# Antibody variants against an eCIS core domain protein

The target is an eCIS core domain-containing protein from Bacteroidota.

Target sequence (residues unprefixed): MDVKDIRIKEKSLKARIAAWVLGVDNVAFTLGKTIYLHNASKLEFLCDERWVKHELEHVEQFRRHGFLPFVFKYFIETLRKGYYNNKYEVEARQAERR

Starting Fv (heavy chain H:, light chain L:, each numbered sequentially): VH: QVQLVQSGAEVKKPGASVKVSCKASGYSSNIFTINWVRQATGQGLEWMGWIHLLVGLTGYAQKFQGRVTMTRNTSISTAYMELSSLRSEDTAVYYCARLIYIDGSGYFDYWGQGTTVTVSS VL: QSVLTQPPSVSAAPGQKVTISCSGSSSNIGSRGVSWYQQLPGTAPKLLIYDNNKRASGIPDRFSGSKSGTSATLGITGLQTGDEADYYCGTFDYKDELKFVFGGGTKLTVL

Computed backbone of the complex, before any changes:
């Protein structure tokens, strides 16, 4: 996977909304090659190996499926299985272990 | 175990640039930052900034913003720190160090041997 | 001048105990883990203590660390002449953005 051009944006409204929806204090939210953070600094995220592996798997999912197709697939999967059991989230958690 | 091996000593004139390398080996993954820390003779440690070995993103201490550029070559596990517009005050030993950050605790578990940069007219 | 304040020097006799303080603020020591580094003359710094009180691999148990409020302390018992070095505390500081800061260093002399 080419990890060049990854962008990280701190204090993101998108990530804040995601944190509120999920009921957690901090979150990373990936769209394409951009990782949006709430309540975590860029350095804190980048030093957390499992968290980085998780979000980089989402970056790869966007590359592999295409941006808009992946958004649609992810949404449908969440409706069918819920967030935790969404197969794309399962894949991302598996990437944490490599 | 992790090793950080730095390039050799440099002698530079004021106004020049220097580029120091730091090769990492013995790690299980490249998902960590290499941080650069310098120390002038008889002085304390001064943090300069970081580069992520895999992703290549950087963060620089404000003092060095505009003069420092950190790069890496992931395929050879090497980080680089380039400091431009050198002045005599930049004479120091430059260290690279691996940052570990877990649950609000950050620390440097492995350090390079240091690279002496001398800036003299 | 340093964000983290350490005494410039401390001294004690071989076999004695010494402590080295590191004073910070709520934006660093008060909310973040503290690490301690030993720098022997002419060498790179070496990690002694991380996460306030955990010893790095290979560090003898006569080295200890603690934190209370916005202050951290490195303790060294059974002083040896080989402990003569500079000692630095370090931690992350977060006001506007996260940055790493070191104390000014403490020179330990074993007399």
């Amino acid at each position: 996977m080419d990890v060049k051009d990854i962008r990280i944006k701190e204090k993101s409204l998108k990530a804040r909304i995601a944190a509120w929806v999920l009921g957690v204090d901090n979150v990373a939210f990936t769209l394409g090659k951009t990782i949006y953070l709430h309540n975590a600094s860029k350095l804190e995220f980048l030093c957390d190996e499992r968290w980085v592996k998780h979000e980089l798997e989402h970056v790869e999912q966007f590359r592999r499926h295409g941006f808009l197709p992946f958004v649609f697939k992810y949404f449908i999967e969440t409706l069918r299985k819920g967030y935790y059991n969404n197969k794309y989230e399962v894949e991302a958690r598996q990437a944490e272990r490599r | 175990q992790v090793q950080l091996v730095q390039s050799g000593a440099e002698v530079k004139k004021p106004g020049a640039s220097v580029k120091v390398s730091c090769k990492a080996s013995g790690y299980s993954s490249n998902i960590f930052t290499i941080n650069w820390v310098r120390q002038a003779t008889g002085q304390g440690l001064e943090w300069m900034g970081w580069i992520h070995l895999l992703v290549g993103l950087t963060g620089y201490a404000q003092k060095f913003q505009g003069r420092v550029t950190m790069t890496r070559n992931t395929s050879i596990s090497t980080a680089y720190m380039e400091l431009s517009s050198l002045r005599s005050e930049d004479t120091a030993v430059y260290y690279c160090a691996r940052l570990i950050y877990i649950d609000g605790s950050g620390y440097f578990d492995y350090w390079g041997q240091g690279t002496t940069v001398t800036v003299s007219s | 001048q340093s964000v983290l304040t350490q005494p410039p020097s401390v001294s004690a006799a071989p076999g004695q105990k010494v402590t080295i303080s590191c004073s910070g603020s709520s934006s660093n020591i008060g909310s973040r883990g503290v690490s301690w580094y030993q720098q022997l003359p002419g060498t790179a710094p070496k990690l002694l203590i991380y996460d306030n009180n955990k010893r790095a691999s290979g560090i003898p148990d006569r080295f200890s660390g603690s934190k209370s409020g916005t202050s951290a302390t490195l303790g060294i018992t059974g002083l040896q002449t080989g402990d003569e070095a500079d000692y630095y505390c370090g931690t992350f500081d977060y006001k506007d953005e996260l940055k790493f800061v070191f104390g000014g260093g403490t020179k330990l002399t074993v007399l």

None of these antibodies has been made or assayed; all structures and binding effects are predictions.

## Around target Leu43, Glu44 and Leu46

Relative to the starting design, H:His52 to Met seems, in the prediction, to disfavor complex formation. Histidine rests against target Leu46 and hydrogen bonds to its backbone. Methionine keeps only the nonpolar contact, and may fit less snugly than the compact ring.

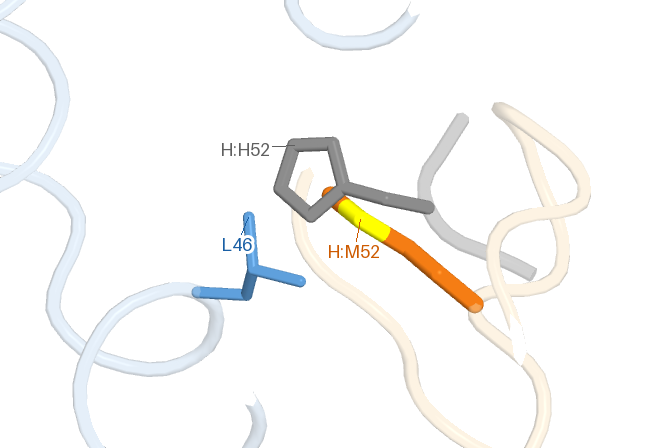
H:His52 to Met beside target Leu46, with the old side chain gray, the new one orange and target residues blue. Only one of the repeated predictions is pictured each time, with dashes for its possible hydrogen bonds; the text counts only contacts that most of the models share.

Predicted affinity after H:Leu99 to Phe stands above that of the starting design, so this mutant becomes the running best. Both side chains meet target Leu43 and Cys47, and the ring may cover them more fully. Contacts also shift elsewhere, including a new hydrogen bond from L:Arg32 to target Asn39, so the benefit could be indirect.

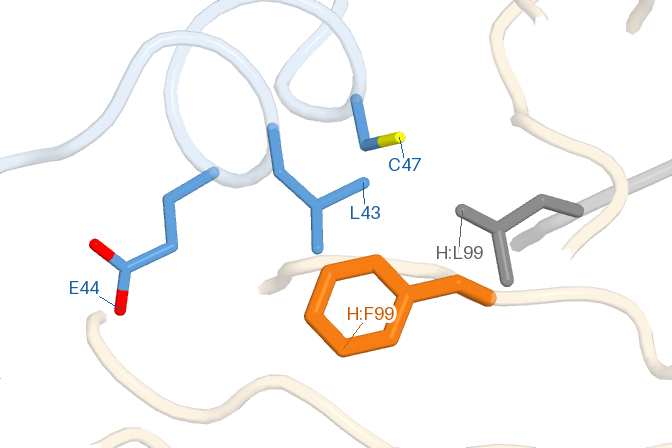
H:Leu99 to Phe with target Leu43, Glu44 and Cys47.

L:Arg32 to Tyr makes predicted binding much weaker. Arginine forms a salt bridge with target Glu44 and hydrogen bonds to Asn39, whereas tyrosine finds no lasting partner here. Losing those polar links with nothing in their place probably explains the drop.

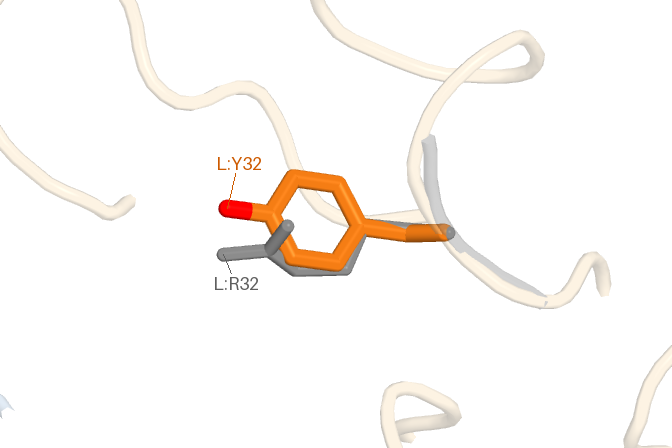
L:Arg32 to Tyr, with the old binder overlaid on the new pose.

With H:Val55 to Leu, H:Phe99 back to Leu and L:Leu98 to Val together, the modelled grip on the target tightens, and this mutant becomes the running best. H:Leu55 still meets target Val3, and H:Leu99 still meets Leu43 and Cys47. The shorter L:Val98 keeps target Ser41 but leaves Glu10 and Lys11, charged residues that are unlikely partners for leucine. No single substitution can take the credit.

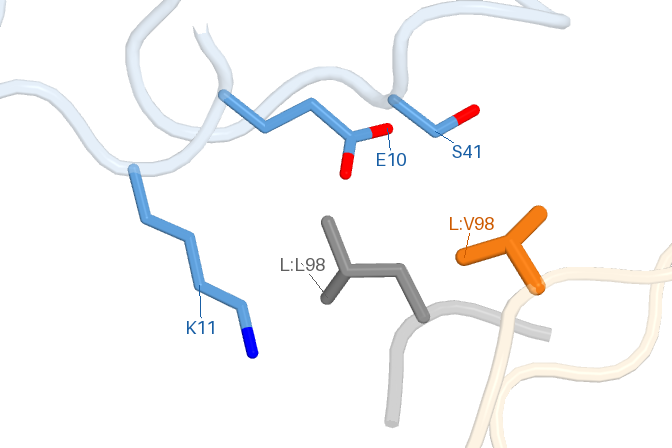
L:Leu98 to Val with target Glu10, Lys11 and Ser41.

## The surface under CDR-H1 and CDR-H2

Built from the running best, the H:Leu57 to Glu mutant is predicted to be neither a stronger nor a weaker binder. Glutamate preserves leucine's contacts with target Ile8 and Leu46 and adds a salt bridge to Lys42. The cost of placing a charge against nonpolar residues may cancel that gain.

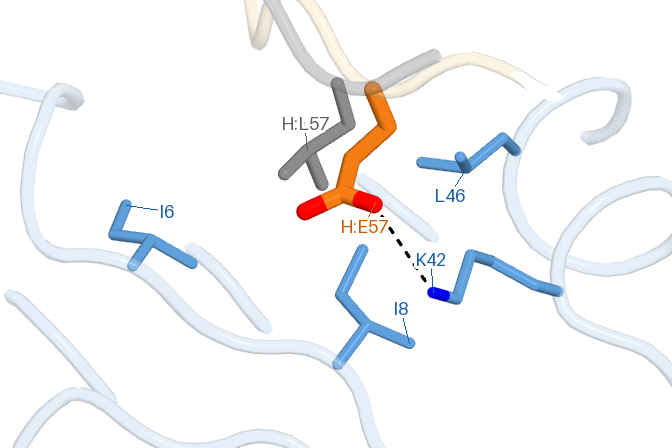
H:Leu57 to Glu with target Ile6, Ile8, Lys42 and Leu46.

Relative to the running best, combining H:Ile31 to Glu, H:Leu57 to Glu and L:Tyr94 to Ile seems to leave modelled complex formation unaffected. H:Glu31 stays against target Val52 and Lys53 but loses the like-charged Glu49. L:Ile94 gives up tyrosine's hydrogen bond to target Glu44 and only grazes that residue. In possible compensation, H:Glu57 pairs with target Lys42, and H:Ser29 gains a hydrogen bond to Lys53.

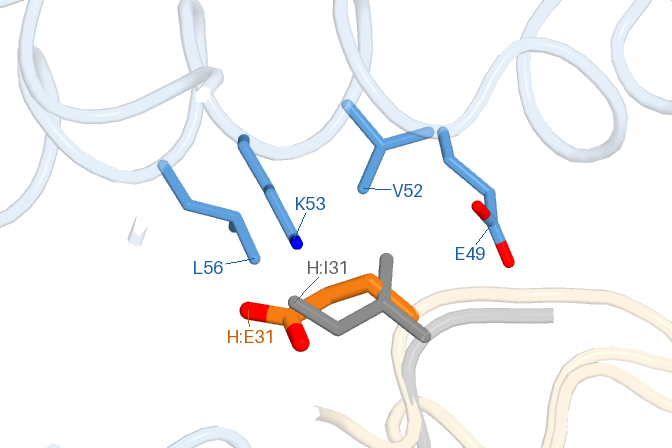
H:Ile31 to Glu with target Glu49, Val52, Lys53 and Leu56.

Computed affinity after H:Leu55 to Ile stands level with that of the running best. Leucine sits against target Val3, while isoleucine just brushes Val3, Leu46 and Val52. Nonpolar bulk in this area may matter more than any particular contact.

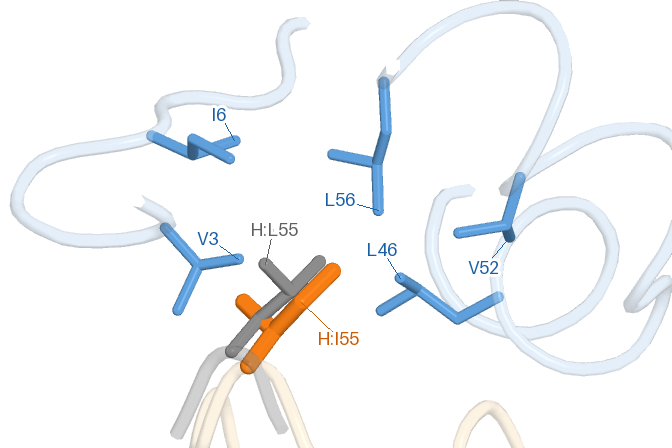
H:Leu55 to Ile with target Val3, Ile6, Leu46, Val52 and Leu56.

H:Asn35 to His makes essentially no difference to predicted binding. Asparagine hardly reaches target Leu43, whereas the histidine ring settles against it. H:Trp50 meanwhile loses contact with target Lys42, perhaps offsetting the gain.

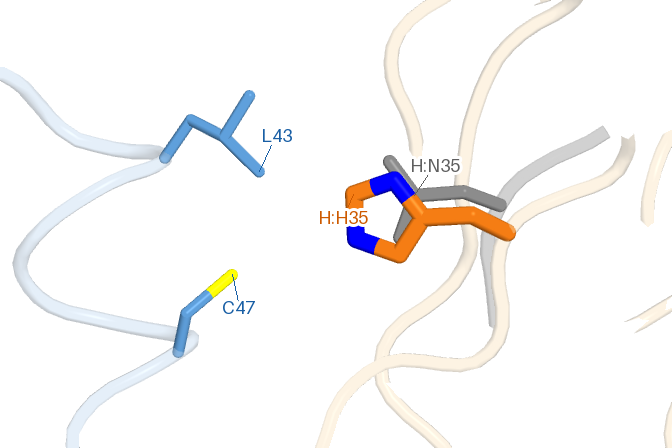
H:Asn35 to His with target Leu43 and Cys47.

The modelled grip of the H:Asn35 to Tyr mutant neither tightens nor loosens. Despite its size, tyrosine only skims target Leu43, as asparagine does. Nearby, H:Thr33 trades its packing against target Leu46 for a hydrogen bond to that residue's backbone, apparently an even exchange.

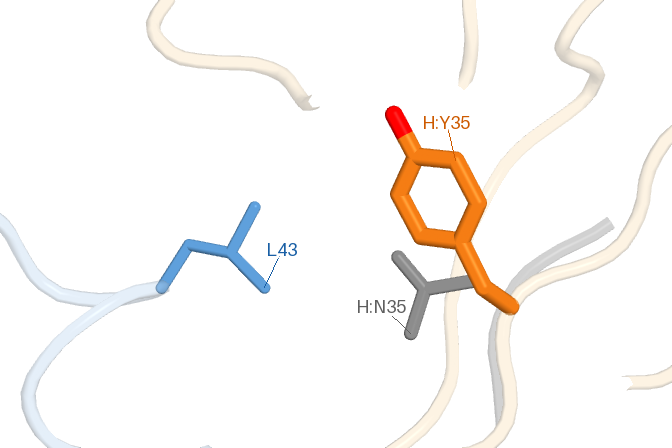
H:Asn35 to Tyr beside target Leu43.

A mutant of the running best with H:Ile31 to Ala, H:Leu57 to Glu and H:Asp103 to Gly is expected to be neither stronger nor weaker toward the target. Alanine keeps target Lys53 but falls short of Glu49 and Val52. H:Glu57 bridges to target Lys42 and holds Leu46 while losing Ile8. Neither H:Asp103 nor its replacement engages the target consistently. The effects may be individually small or may cancel.

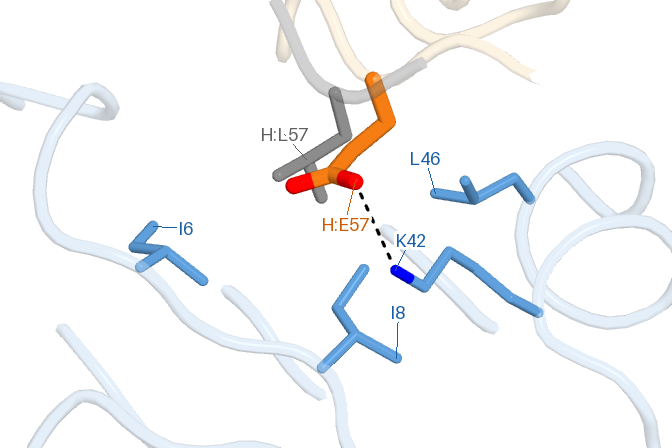
H:Leu57 to Glu in the combined mutant, with target Ile6, Ile8, Lys42 and Leu46.

Relative to the running best, H:Leu55 to Gly is predicted to strongly disfavor complex formation. Leucine's packing against target Val3 dwindles to faint contact with Val3 and Lys4, and H:Leu57 loses target Ile8. Since isoleucine is tolerated, the likely cause is the missing hydrophobic bulk, perhaps along with a more flexible loop.

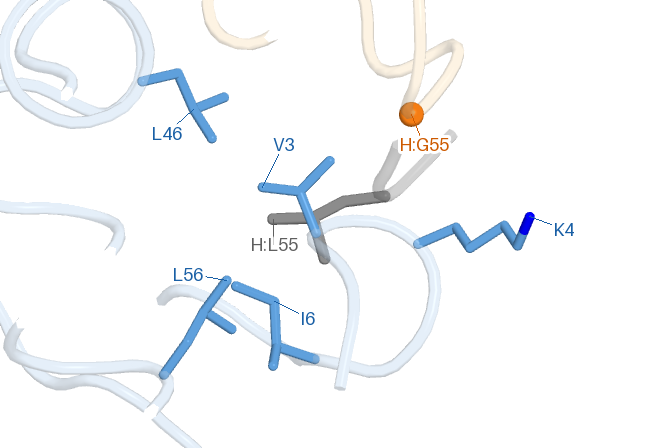
H:Leu55 to Gly with target Val3, Lys4, Ile6, Leu46 and Leu56.

Predicted affinity after H:His52 to Tyr stands far below that of the running best. Both rings lie against target Leu46, and in this background histidine has no backbone hydrogen bond to lose. However, H:Leu57 comes away from target Ile8 and Leu46, suggesting that the larger ring crowds its neighbor. Together with the methionine result, this points to a preference for histidine's size and shape.

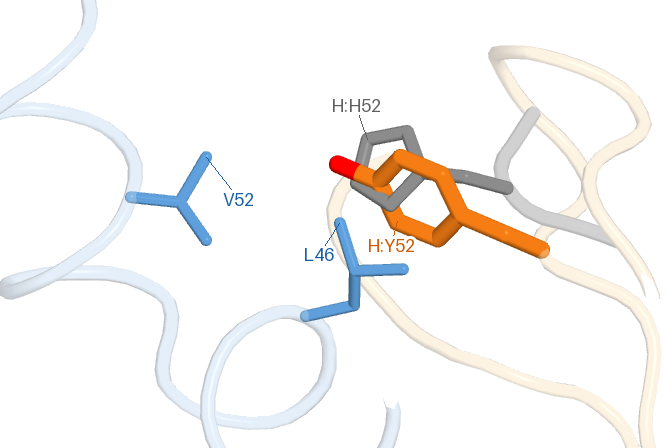
H:His52 to Tyr with target Leu46 and Val52.

## CDR-H1 along the target helices

H:Ile31 to Ala alone leaves computed binding about the same. Isoleucine spans target Glu49, Val52 and Lys53, while alanine reaches only Lys53. The extra nonpolar contact with this largely charged stretch appears to be worth little.

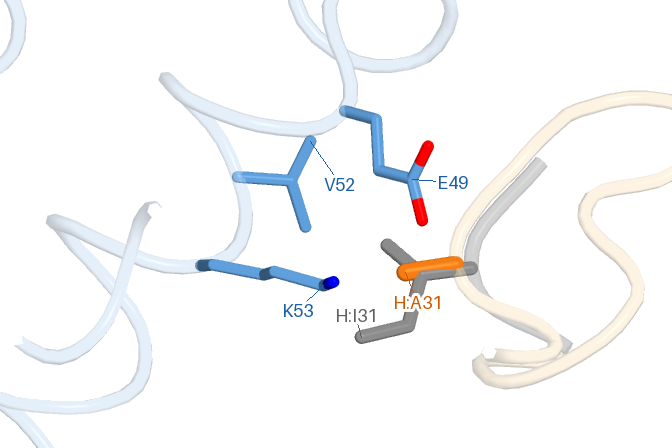
H:Ile31 to Ala with target Glu49, Val52 and Lys53.

The predicted grip of the H:Ser29 to Thr mutant is neither tighter nor looser. Both residues carry a hydroxyl and both hydrogen bond to target Glu49. Threonine's extra methyl group finds no new partner.

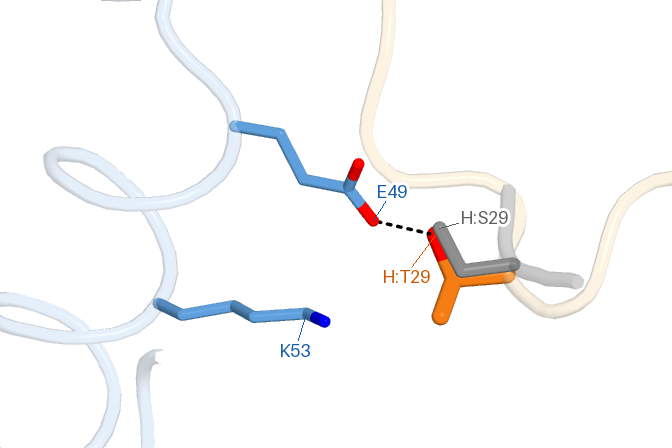
H:Ser29 to Thr with target Glu49 and Lys53.

Built from the running best, the H:Thr33 to Phe mutant is predicted to be by far the weaker binder. Threonine nestles against target Leu46 and Cys47, and phenylalanine reaches Leu43 as well. H:Leu55 also gains target Leu56 and H:Tyr101 gains Asp48, but H:Ile31 loses target Val52 and H:Leu57 loses Leu46. The ring may act as a wedge, adding contacts while disturbing the surrounding fit.

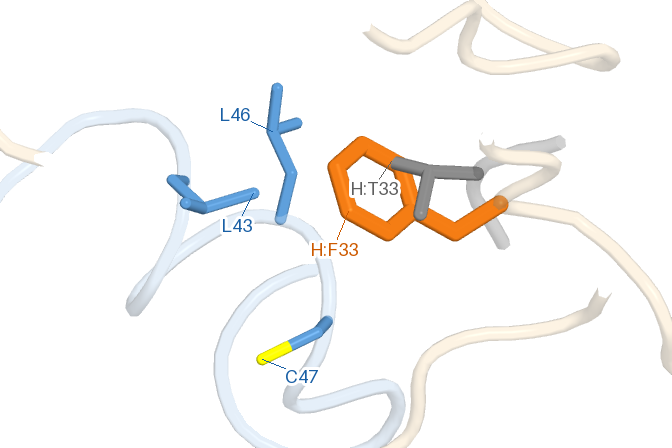
H:Thr33 to Phe with target Leu43, Leu46 and Cys47.

## Polar positions facing target Leu43 and Glu44

Relative to the running best, H:Asn35 to Arg seems to disfavor modelled complex formation. Asparagine's marginal contact with target Leu43 disappears, and H:Thr33 loses target Leu46. Because bulky histidine and tyrosine are tolerated, an unpaired charge near this nonpolar patch is a likelier cause than size alone.

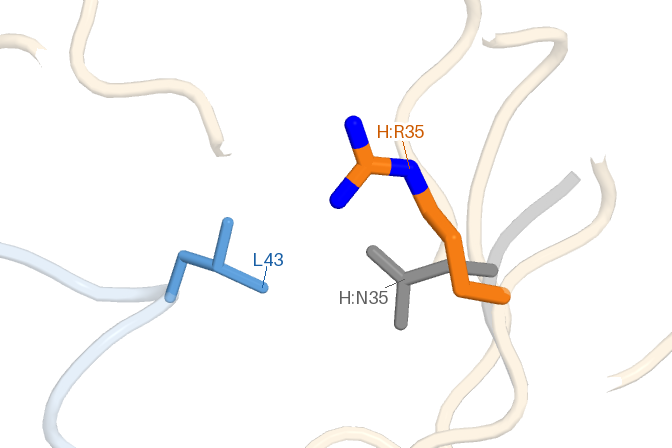
H:Asn35 to Arg beside target Leu43.

Predicted affinity after L:Arg32 to Tyr stands above that of the running best, and the substitution is kept. Arginine's salt bridge with target Glu44 gives way to a tyrosine that both hydrogen bonds to Glu44 and lies against it. The same substitution fares badly in the earlier background of H:Val55, H:Phe99 and L:Leu98. The likely difference is that tyrosine now engages the target, and arginine has no bonds to target Asn39 left to lose.

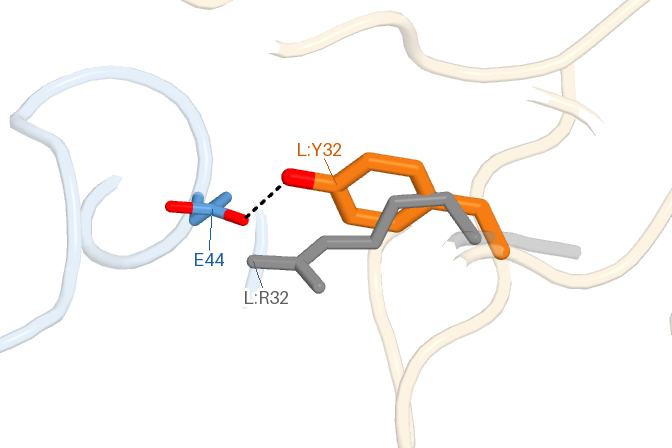
L:Arg32 to Tyr beside target Glu44.

## The whole interface

The best design differs from the start by H:Val55 to Leu, L:Arg32 to Tyr and L:Leu98 to Val, and is predicted to bind far better.

Its sequence: VH: QVQLVQSGAEVKKPGASVKVSCKASGYSSNIFTINWVRQATGQGLEWMGWIHLLLGLTGYAQKFQGRVTMTRNTSISTAYMELSSLRSEDTAVYYCARLIYIDGSGYFDYWGQGTTVTVSS VL: QSVLTQPPSVSAAPGQKVTISCSGSSSNIGSYGVSWYQQLPGTAPKLLIYDNNKRASGIPDRFSGSKSGTSATLGITGLQTGDEADYYCGTFDYKDEVKFVFGGGTKLTVL

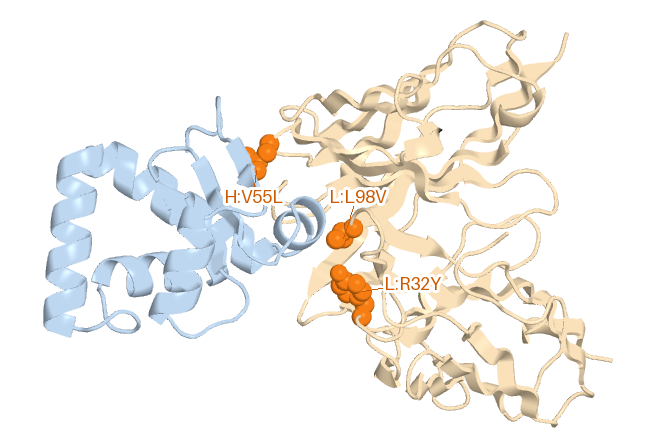
The final complex, with the target pale blue, the binder pale orange and the side chains that differ from the start as orange spheres.

The predictions favor a close, largely nonpolar fit over target Leu43, Leu46 and Cys47, supplied by H:Thr33, H:Trp47, H:Trp50, H:His52, H:Leu57, H:Leu99, H:Tyr101 and L:Phe92. Within it, they prefer the small H:Thr33 and the compact H:His52. Near target Val3 they favor aliphatic bulk, as H:Leu55 or H:Ile55. Target Glu44 calls for a polar partner, best provided by L:Tyr32 when the surrounding residues let it reach.

There is more freedom at H:Ser29, which accepts threonine, at H:Ile31, which accepts alanine, and at H:Leu57, where glutamate's salt bridge brings no net predicted gain. The predictions argue against large aromatics in place of H:Thr33 or H:His52, methionine in place of H:His52, glycine in place of H:Leu55, and arginine in place of H:Asn35.